Designing a minibinder against arsenate reductase

The target is arsenate reductase from Sphingomonadaceae.

Target sequence: MTVKVERGIRAGMKATIYHNPRCGTSRNALAILEEAGAVVTIVEYLKTPPSRETLARLYAKAGITPRQGLRVKEPAAAALAGAPDDAILDAMAADPILIERPIVKTEKGVVLARPADKVREVL

Starting binder sequence: SEELERLFRLLLRRYGSPEAARRFIREALEAVERPVREGGLSEEEAREAKRRAMRILLRAAARRAESQ

Modelled complex:
């Protein structure tokens, strides 16, 4: 693989953030994208829930399992203890509060930006 | 409640034992209640968390029954 990332070449890069404006980490990740000059599409996933297929693709591209994307701070997430990935994805699509955030997608990849600085991995 | 009755029927079919079905439900709800108690939720927030957990359990049980 010979693609190299040059500082400044990515100004204007397109980014999508699955965002919760009430979440400090999500706000910090958005600020990093804006600081980098990205053209950001904000998806408020609590209002516009991603499909299970979209979630599966995001997690696969991020190299994590649906369980690793589960927001364990939600008390109801305990009901998914021992659940297979398909059940976790179904639950997330039906109840997006279960989705850990923020998820950031660029042409370079997908990351679950916790901590928010992980956004830099896909800039 | 209607959701609890449906969950119980699905679990009874899976396990063949009322005691096993009730144990599963009790243990799953206790696992949810522990974070609720420690999370400092209002009564309304706690009720919503428990209702959400019930929907999760019911959806998972129904999916499992369909895959058998």
């Amino acid at each position: 693989m010979t693609v190299k990332v040059e500082r400044g070449i990515r100004a204007g890069m397109k980014a999508t953030i699955y965002h919760n404006p009430r979440c400090g980490t999500s706000r910090n990740a958005l600020a990093i994208l804006e600081e980098a000059g990205a053209v950001v599409t904000i998806v408020e996933y609590l209002k516009t829930p991603p499909s299970r297929e979209t979630l599966a693709r995001l997690y696969a591209k991020a190299g994590i399992t649906p369980r690793q994307g589960l927001r364990v701070k939600e008390p109801a997430a305990a009901a998914l203890a021992g659940a297979p990935d398909d059940a976790i994805l179904d639950a997330m699509a039906a109840d997006p509060i279960l989705i850990e955030r923020p998820i950031v997608k660029t042409e370079k990849g997908v990351v679950l930006a916790r901590p928010a600085d992980k956004v830099r991995e896909v800039l | 409640s209607e959701e609890l009755e449906r969950l119980f029927r699905l679990l009874l079919r899976r396990y063949g034992s009322p005691e096993a079905a009730r144990r599963f439900i009790r243990e799953a709800l206790e696992a949810v209640e522990r974070p609720v108690r420690e999370g400092g939720l209002s009564e309304e927030e706690a009720r919503e968390a428990k209702r959400r957990a019930m929907r999760i359990l019911l959806r998972a049980a129904a999916r499992r029954a369909e895959s058998q």

All structures and binding effects described here are predictions from assessing computer-modelled interfaces, and none is a measurement.

1. Q: With the starting binder as the reference, what comes of leucine in place of Ala31, methionine in place of Arg52 and glycine in place of Ala53? A: A large predicted loss. In the reference, binder Ala31 in helix 2 grazes target Ala78. In helix 3, binder Arg52 lies against target Ala76, Asp95 and Ile97, forming a salt bridge with Asp95, and binder Ala53 rests on target Ala76. The mutant has no reliable modelled placement. Methionine cannot make the salt bridge and glycine tends to loosen a helix, but the blame cannot be divided among the edits.

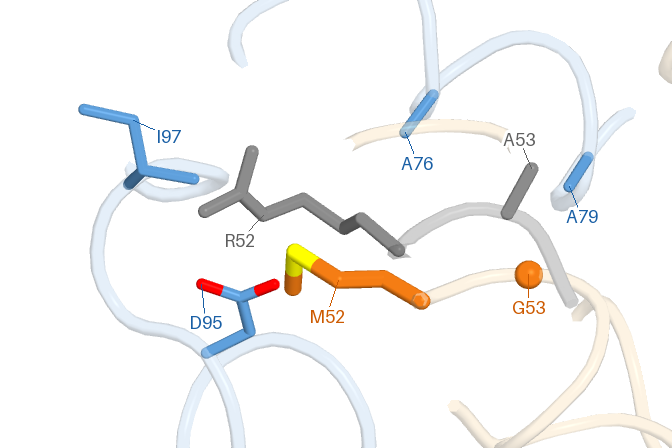
Methionine in place of binder Arg52 and glycine in place of Ala53, overlaid on the reference pose near target Ala76, Ala79, Asp95 and Ile97, with old side chains gray, new ones orange and target residues blue. Each close-up shows one of several predicted models, with close polar atoms joined by dashes; the text counts only contacts that most of the models share.

2. Q: How does the binder fare with histidine in place of Arg59, in helix 3? A: This edit brings a large predicted loss. The arginine lies against target Asp90 and Ala94, whereas the histidine mutant cannot be positioned with confidence. Histidine is shorter and mostly uncharged, so it may lack both the reach and the positive charge that suit a spot beside an aspartate.

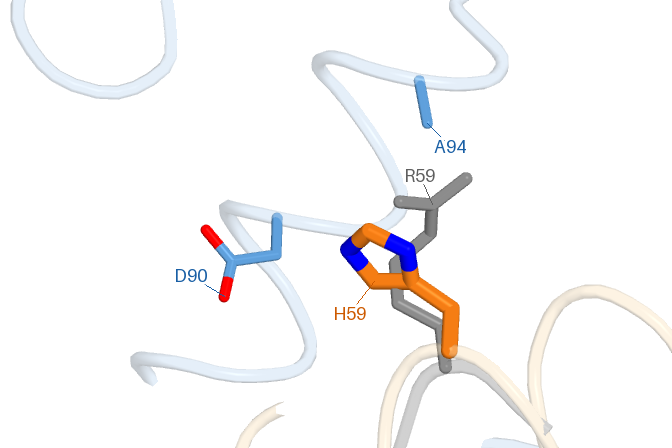
Histidine in place of binder Arg59, with target Asp90 and Ala94.

3. Q: What about methionine in place of Arg59? A: The result is a large predicted loss, with no dependable pose. Methionine is long and flexible, like the stem of arginine, but has no charged tip. This suggests that a nonpolar chain alone is not enough beside target Asp90 and Ala94, even though Arg59 forms no salt bridge in the reference.

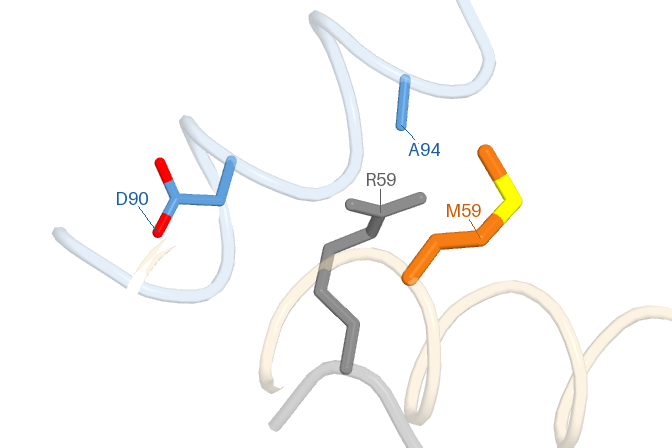
Methionine in place of binder Arg59, with target Asp90 and Ala94.

4. Q: What happens with isoleucine in place of Ala53 and phenylalanine in place of Arg59? A: Together they give a large predicted loss, and the binder's position becomes uncertain. Isoleucine adds branched bulk where alanine meets target Ala76, and phenylalanine offers target Asp90 an uncharged ring. Since the earlier replacements of binder Arg59 do this much harm alone, the mutant says little about isoleucine.

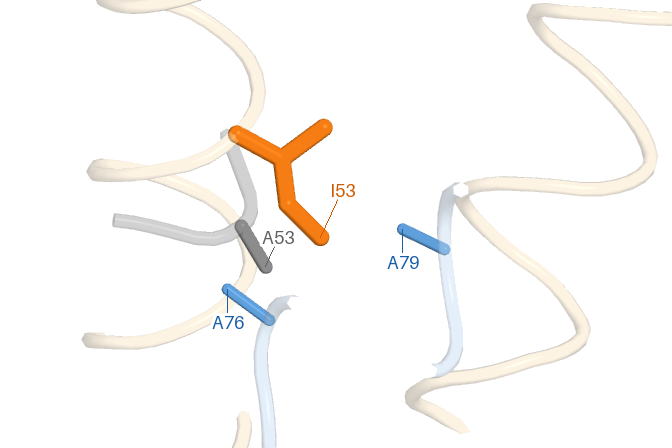
Isoleucine in place of binder Ala53, with target Ala76 and Ala79.

5. Q: What follows from valine in place of Ala49 and leucine in place of Ala53, both in helix 3? A: The pair causes a large predicted loss. These binder alanines sit against target Pro75 and Ala76, respectively, and no credible complex emerges once both are enlarged. Small side chains let helices approach closely, so extra bulk at either site may hold the surfaces apart.

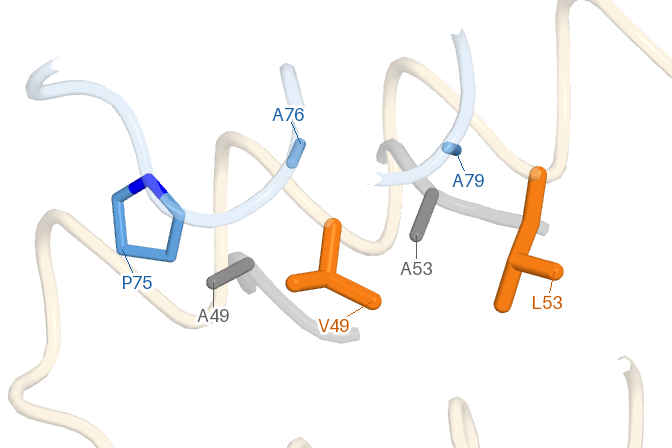
Valine in place of binder Ala49 and leucine in place of Ala53, overlaid on the reference pose near target Pro75, Ala76 and Ala79.

6. Q: What is the effect of tyrosine in place of Leu41, in the loop between helices 2 and 3? A: A predicted gain, and the mutant becomes the reference. Leucine only brushes target Pro75, while tyrosine settles against it. Aromatic rings pair well with the ring of proline, which may explain the benefit. Nearby contacts also adjust: binder Val32 now reaches target Pro75 and Ala76, binder Pro35 leaves Pro75, and binder Ala53 eases away from Ala76.

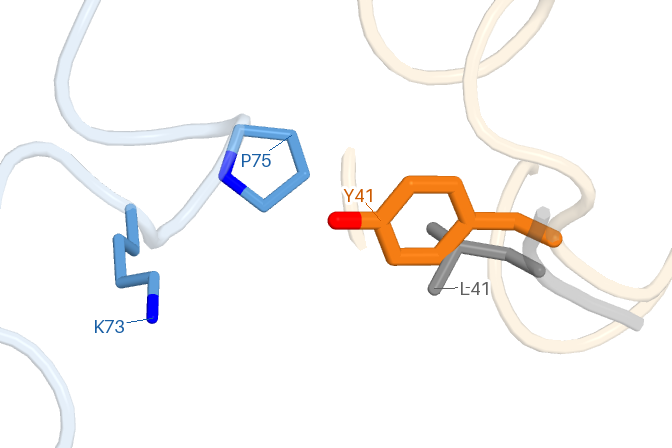
Tyrosine in place of binder Leu41, with target Lys73 and Pro75.

7. Q: How does aspartate in place of Ser17, in a binder loop, compare with this reference? A: It comes out as a predicted loss. Neither residue makes lasting contact with the target, so the contacts do not explain the result.

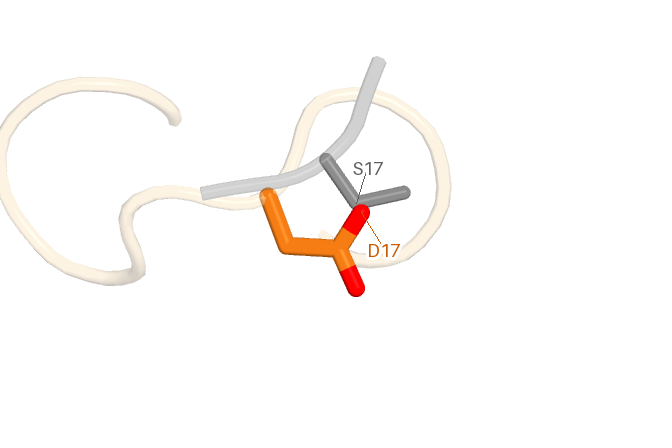
Aspartate in place of binder Ser17, with no target residue near enough to draw.

8. Q: What does glycine in place of Ala53 do as the only edit? A: It produces a large predicted loss. The reference's alanine only skims target Ala76 and Ala79, yet without its methyl group the model cannot settle on a placement. Alanine may matter here as much for steadying helix 3 as for touching the target.

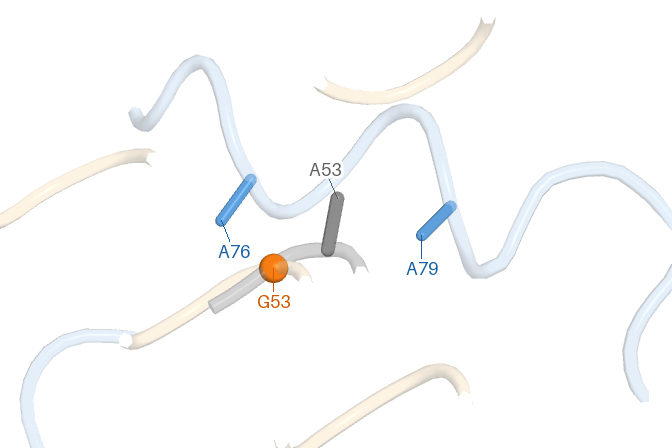
Glycine in place of binder Ala53, with target Ala76 and Ala79.

9. Q: What results from leucine in place of Pro35, leucine in place of Tyr41 and glutamate in place of Arg47? A: The combination is a large predicted loss, without a trustworthy pose. Binder Pro35 in helix 2 and Arg47 in helix 3 have no persistent target partners, while Tyr41 covers target Pro75. Removing the tyrosine undoes the earlier gain, but the starting binder holds its pose with Leu41, so the other edits probably contribute.

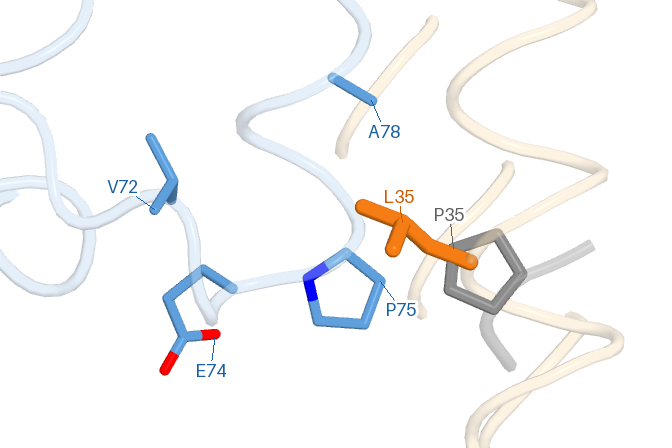
Leucine in place of binder Pro35, with target Val72, Glu74, Pro75 and Ala78.

10. Q: And what of alanine in place of Pro35, methionine in place of Lys50 and glutamate in place of Arg64? A: This mutant shows a predicted gain, and all three edits pass into the reference. Binder Ala35 nestles against target Pro75, where the proline had no regular contact. Binder Tyr41 gains a hydrogen bond to the backbone of target Lys73, although binder Val32 slips off Pro75. Positions 50 and 64, in helix 3, stay out of steady contact. Replacing a proline within helix 2 may let it fit the target better, but no edit is tested alone.

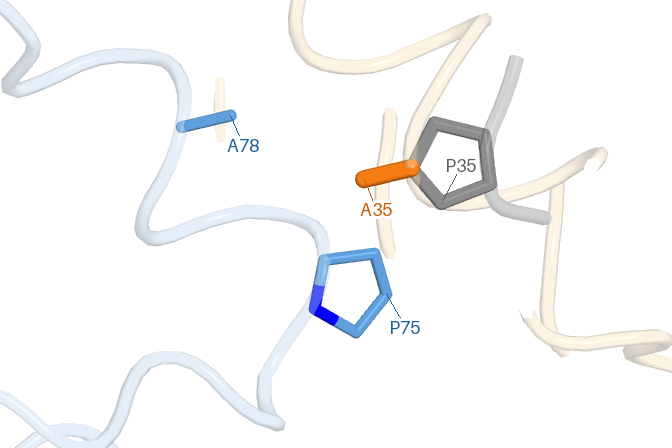
Alanine in place of binder Pro35, with target Pro75 and Ala78.

11. Q: Where do lysine in place of Gly39, glycine in place of Ala53 and leucine in place of Ala65 leave the design? A: At a predicted loss. Binder Lys39, in helix 2, makes contacts that glycine lacked, touching target Pro75 and hydrogen bonding to the backbone of Lys73. Meanwhile, binder Tyr41 loses its own bond to that backbone, Val32 parts from target Ala76, and Ala49 parts from target Pro75. The lysine may be competing with the tyrosine. Binder position 65 stays clear of the target, and Gly53 skims Ala76 and Ala79 as alanine does, so glycine there does not always abolish the pose.

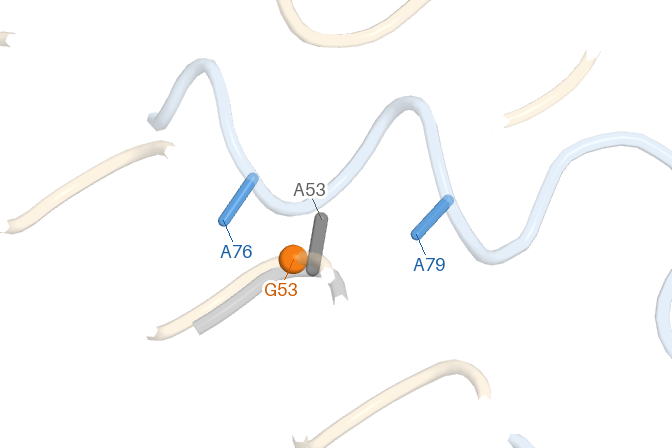
Glycine in place of binder Ala53, with target Ala76 and Ala79.

12. Q: How do lysine in place of Met50 and alanine in place of Arg63 turn out? A: They amount to a predicted loss. Binder Arg63, in helix 3, lies against target Asp86 and Asp90 and forms a salt bridge with Asp90. Alanine gives up those contacts, though it also removes a positive charge from the vicinity of the target's own Arg52. The attraction to the aspartates probably outweighs that repulsion. Binder position 50 has no steady contact either way, but its return to lysine could share the blame.

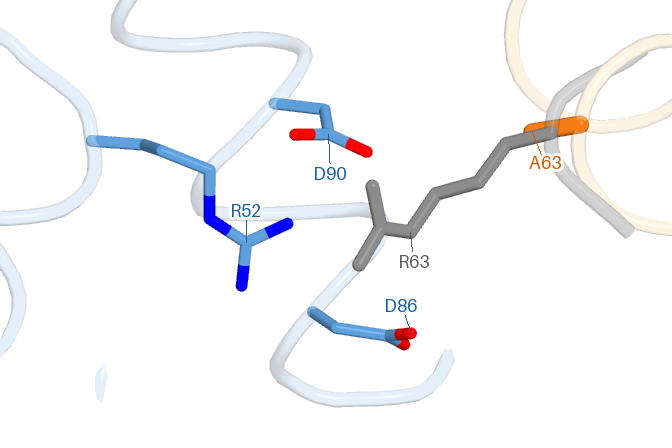
Alanine in place of binder Arg63, with target Arg52, Asp86 and Asp90.

13. Q: What do arginine in place of Val32 and valine in place of Ala53 bring? A: A large predicted loss follows, and the binder shifts on the target. Binder Val32 fits against target Ala76, Ala78 and Ala79, a nonpolar patch ill suited to a charge, and arginine finds no stable partner. Binder Val53 does press against target Ala76, Ala79 and Leu80. In the shifted pose, binder Tyr15 meets target Asp86, and binder Arg14 forms a salt bridge with target Asp90 while nearing the like-charged target Arg52. However, binder Ala35 and Val36 leave target Pro75, and the bond from Tyr41 to target Lys73 disappears. The new contacts apparently cannot replace that grip, and either edit could drive the shift.

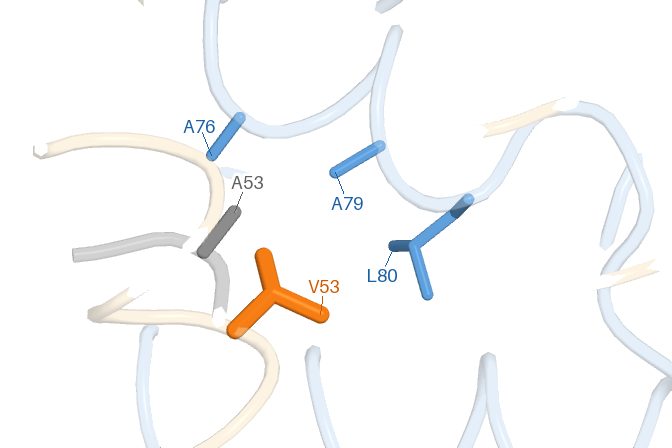
Valine in place of binder Ala53, with the reference overlaid on the mutant's pose near target Ala76, Ala79 and Leu80.

14. Q: What is the outcome with alanine in place of Val36 and isoleucine in place of Ala46? A: A predicted gain results, and both edits are carried forward. Binder Ala36, in helix 2, keeps the contact that valine made with target Pro75, while position 46, in helix 3, has no regular target contact before or after. The contacts leave the gain unexplained. Alanine favors a helix more than valine does, which might help, but the isoleucine may equally contribute.

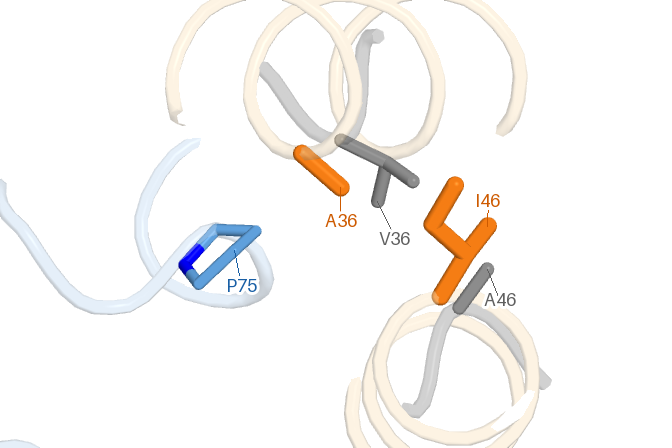
Alanine in place of binder Val36 and isoleucine in place of Ala46, with target Pro75.

15. Q: How does the design respond to glycine in place of Ala31, tryptophan in place of Tyr41 and aspartate in place of Arg63? A: With a predicted loss. Binder Gly31 grazes target Ala78 much as alanine does. Tryptophan still covers target Pro75, but it lacks tyrosine's hydroxyl, and the hydrogen bond to the backbone of target Lys73 is gone. Binder Asp63 gives up arginine's contacts with target Asp86 and Asp90, trading the salt bridge for a like charge beside Asp90. Both changes in polar contacts are plausible causes, though neither is isolated.

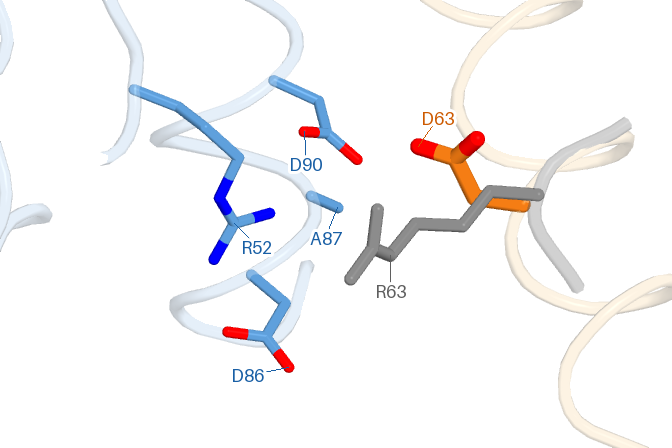
Aspartate in place of binder Arg63, with target Arg52, Asp86, Ala87 and Asp90.

16. Q: What happens with glutamate in place of Ala53? A: The edit yields a large predicted loss, and the binder has no convincing position on the target. Alanine lightly touches target Ala76 and Ala79. Glutamate would bring a longer, charged side chain to this nonpolar surface, probably crowding it while finding no partner for its charge.

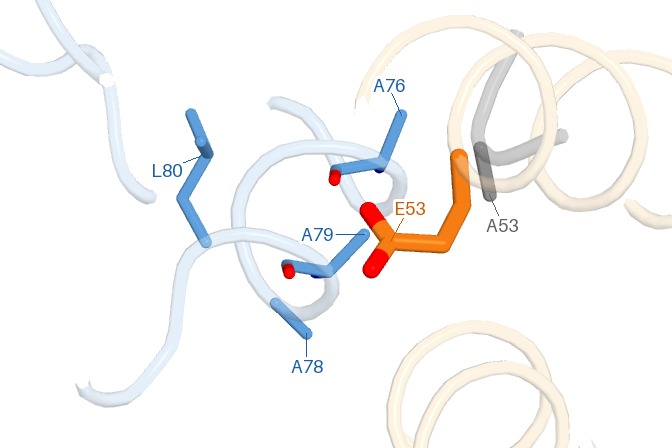
Glutamate in place of binder Ala53, overlaid on the reference pose near target Ala76, Ala78, Ala79 and Leu80.

The best design overall is the mutant from trial 14, which has a confidently modelled interface and a large predicted gain over the start. It carries alanine in place of Pro35, alanine in place of Val36, tyrosine in place of Leu41, isoleucine in place of Ala46, methionine in place of Lys50 and glutamate in place of Arg64.

Final binder sequence: SEELERLFRLLLRRYGSPEAARRFIREALEAVERAAREGGYSEEEIREAMRRAMRILLRAAAREAESQ

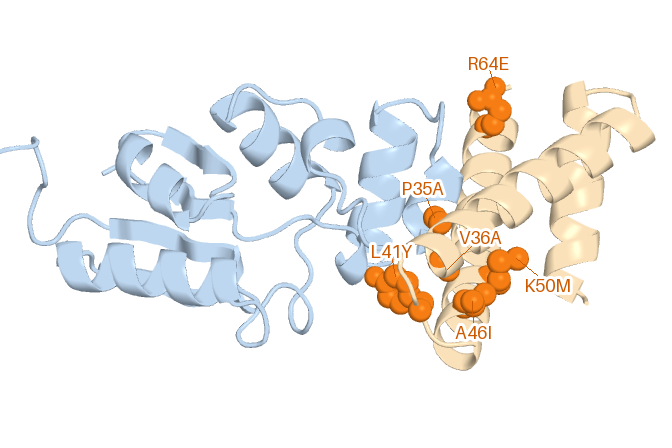
The whole final complex, with the target pale blue, the binder pale orange and the side chains that differ from the start as orange spheres.

The predictions favor a close nonpolar fit to the target helix running from Pro75 to Leu80. Target Pro75 is surrounded by binder Val32, Ala35, Ala36, Ala49 and Tyr41. Tyrosine is the preferred residue among those tried at position 41, offering a ring for the proline and a hydrogen bond to the backbone of target Lys73. Binder Val32 also covers target Ala76, Ala78 and Ala79. Binder Ile56 meets target Ala76, Ala79, Leu80 and Leu98, and binder Leu57 meets target Ala79, although neither is varied here.

Toward the target's aspartates, the predictions favor long, positively charged side chains on helix 3: binder Arg52 at Asp95, Arg59 beside Asp90 and Ala94, and Arg63 at Asp86 and Asp90. The evidence is most direct for Arg59, the only one edited alone.

The predictions argue against neutralizing or reversing those charges, bringing charge onto the nonpolar patch, or replacing binder Ala53, since every mutant with a smaller, larger or charged residue there shows a predicted loss. A new contact is a poor bargain when the established ones around target Pro75 and Lys73 are lost along the way.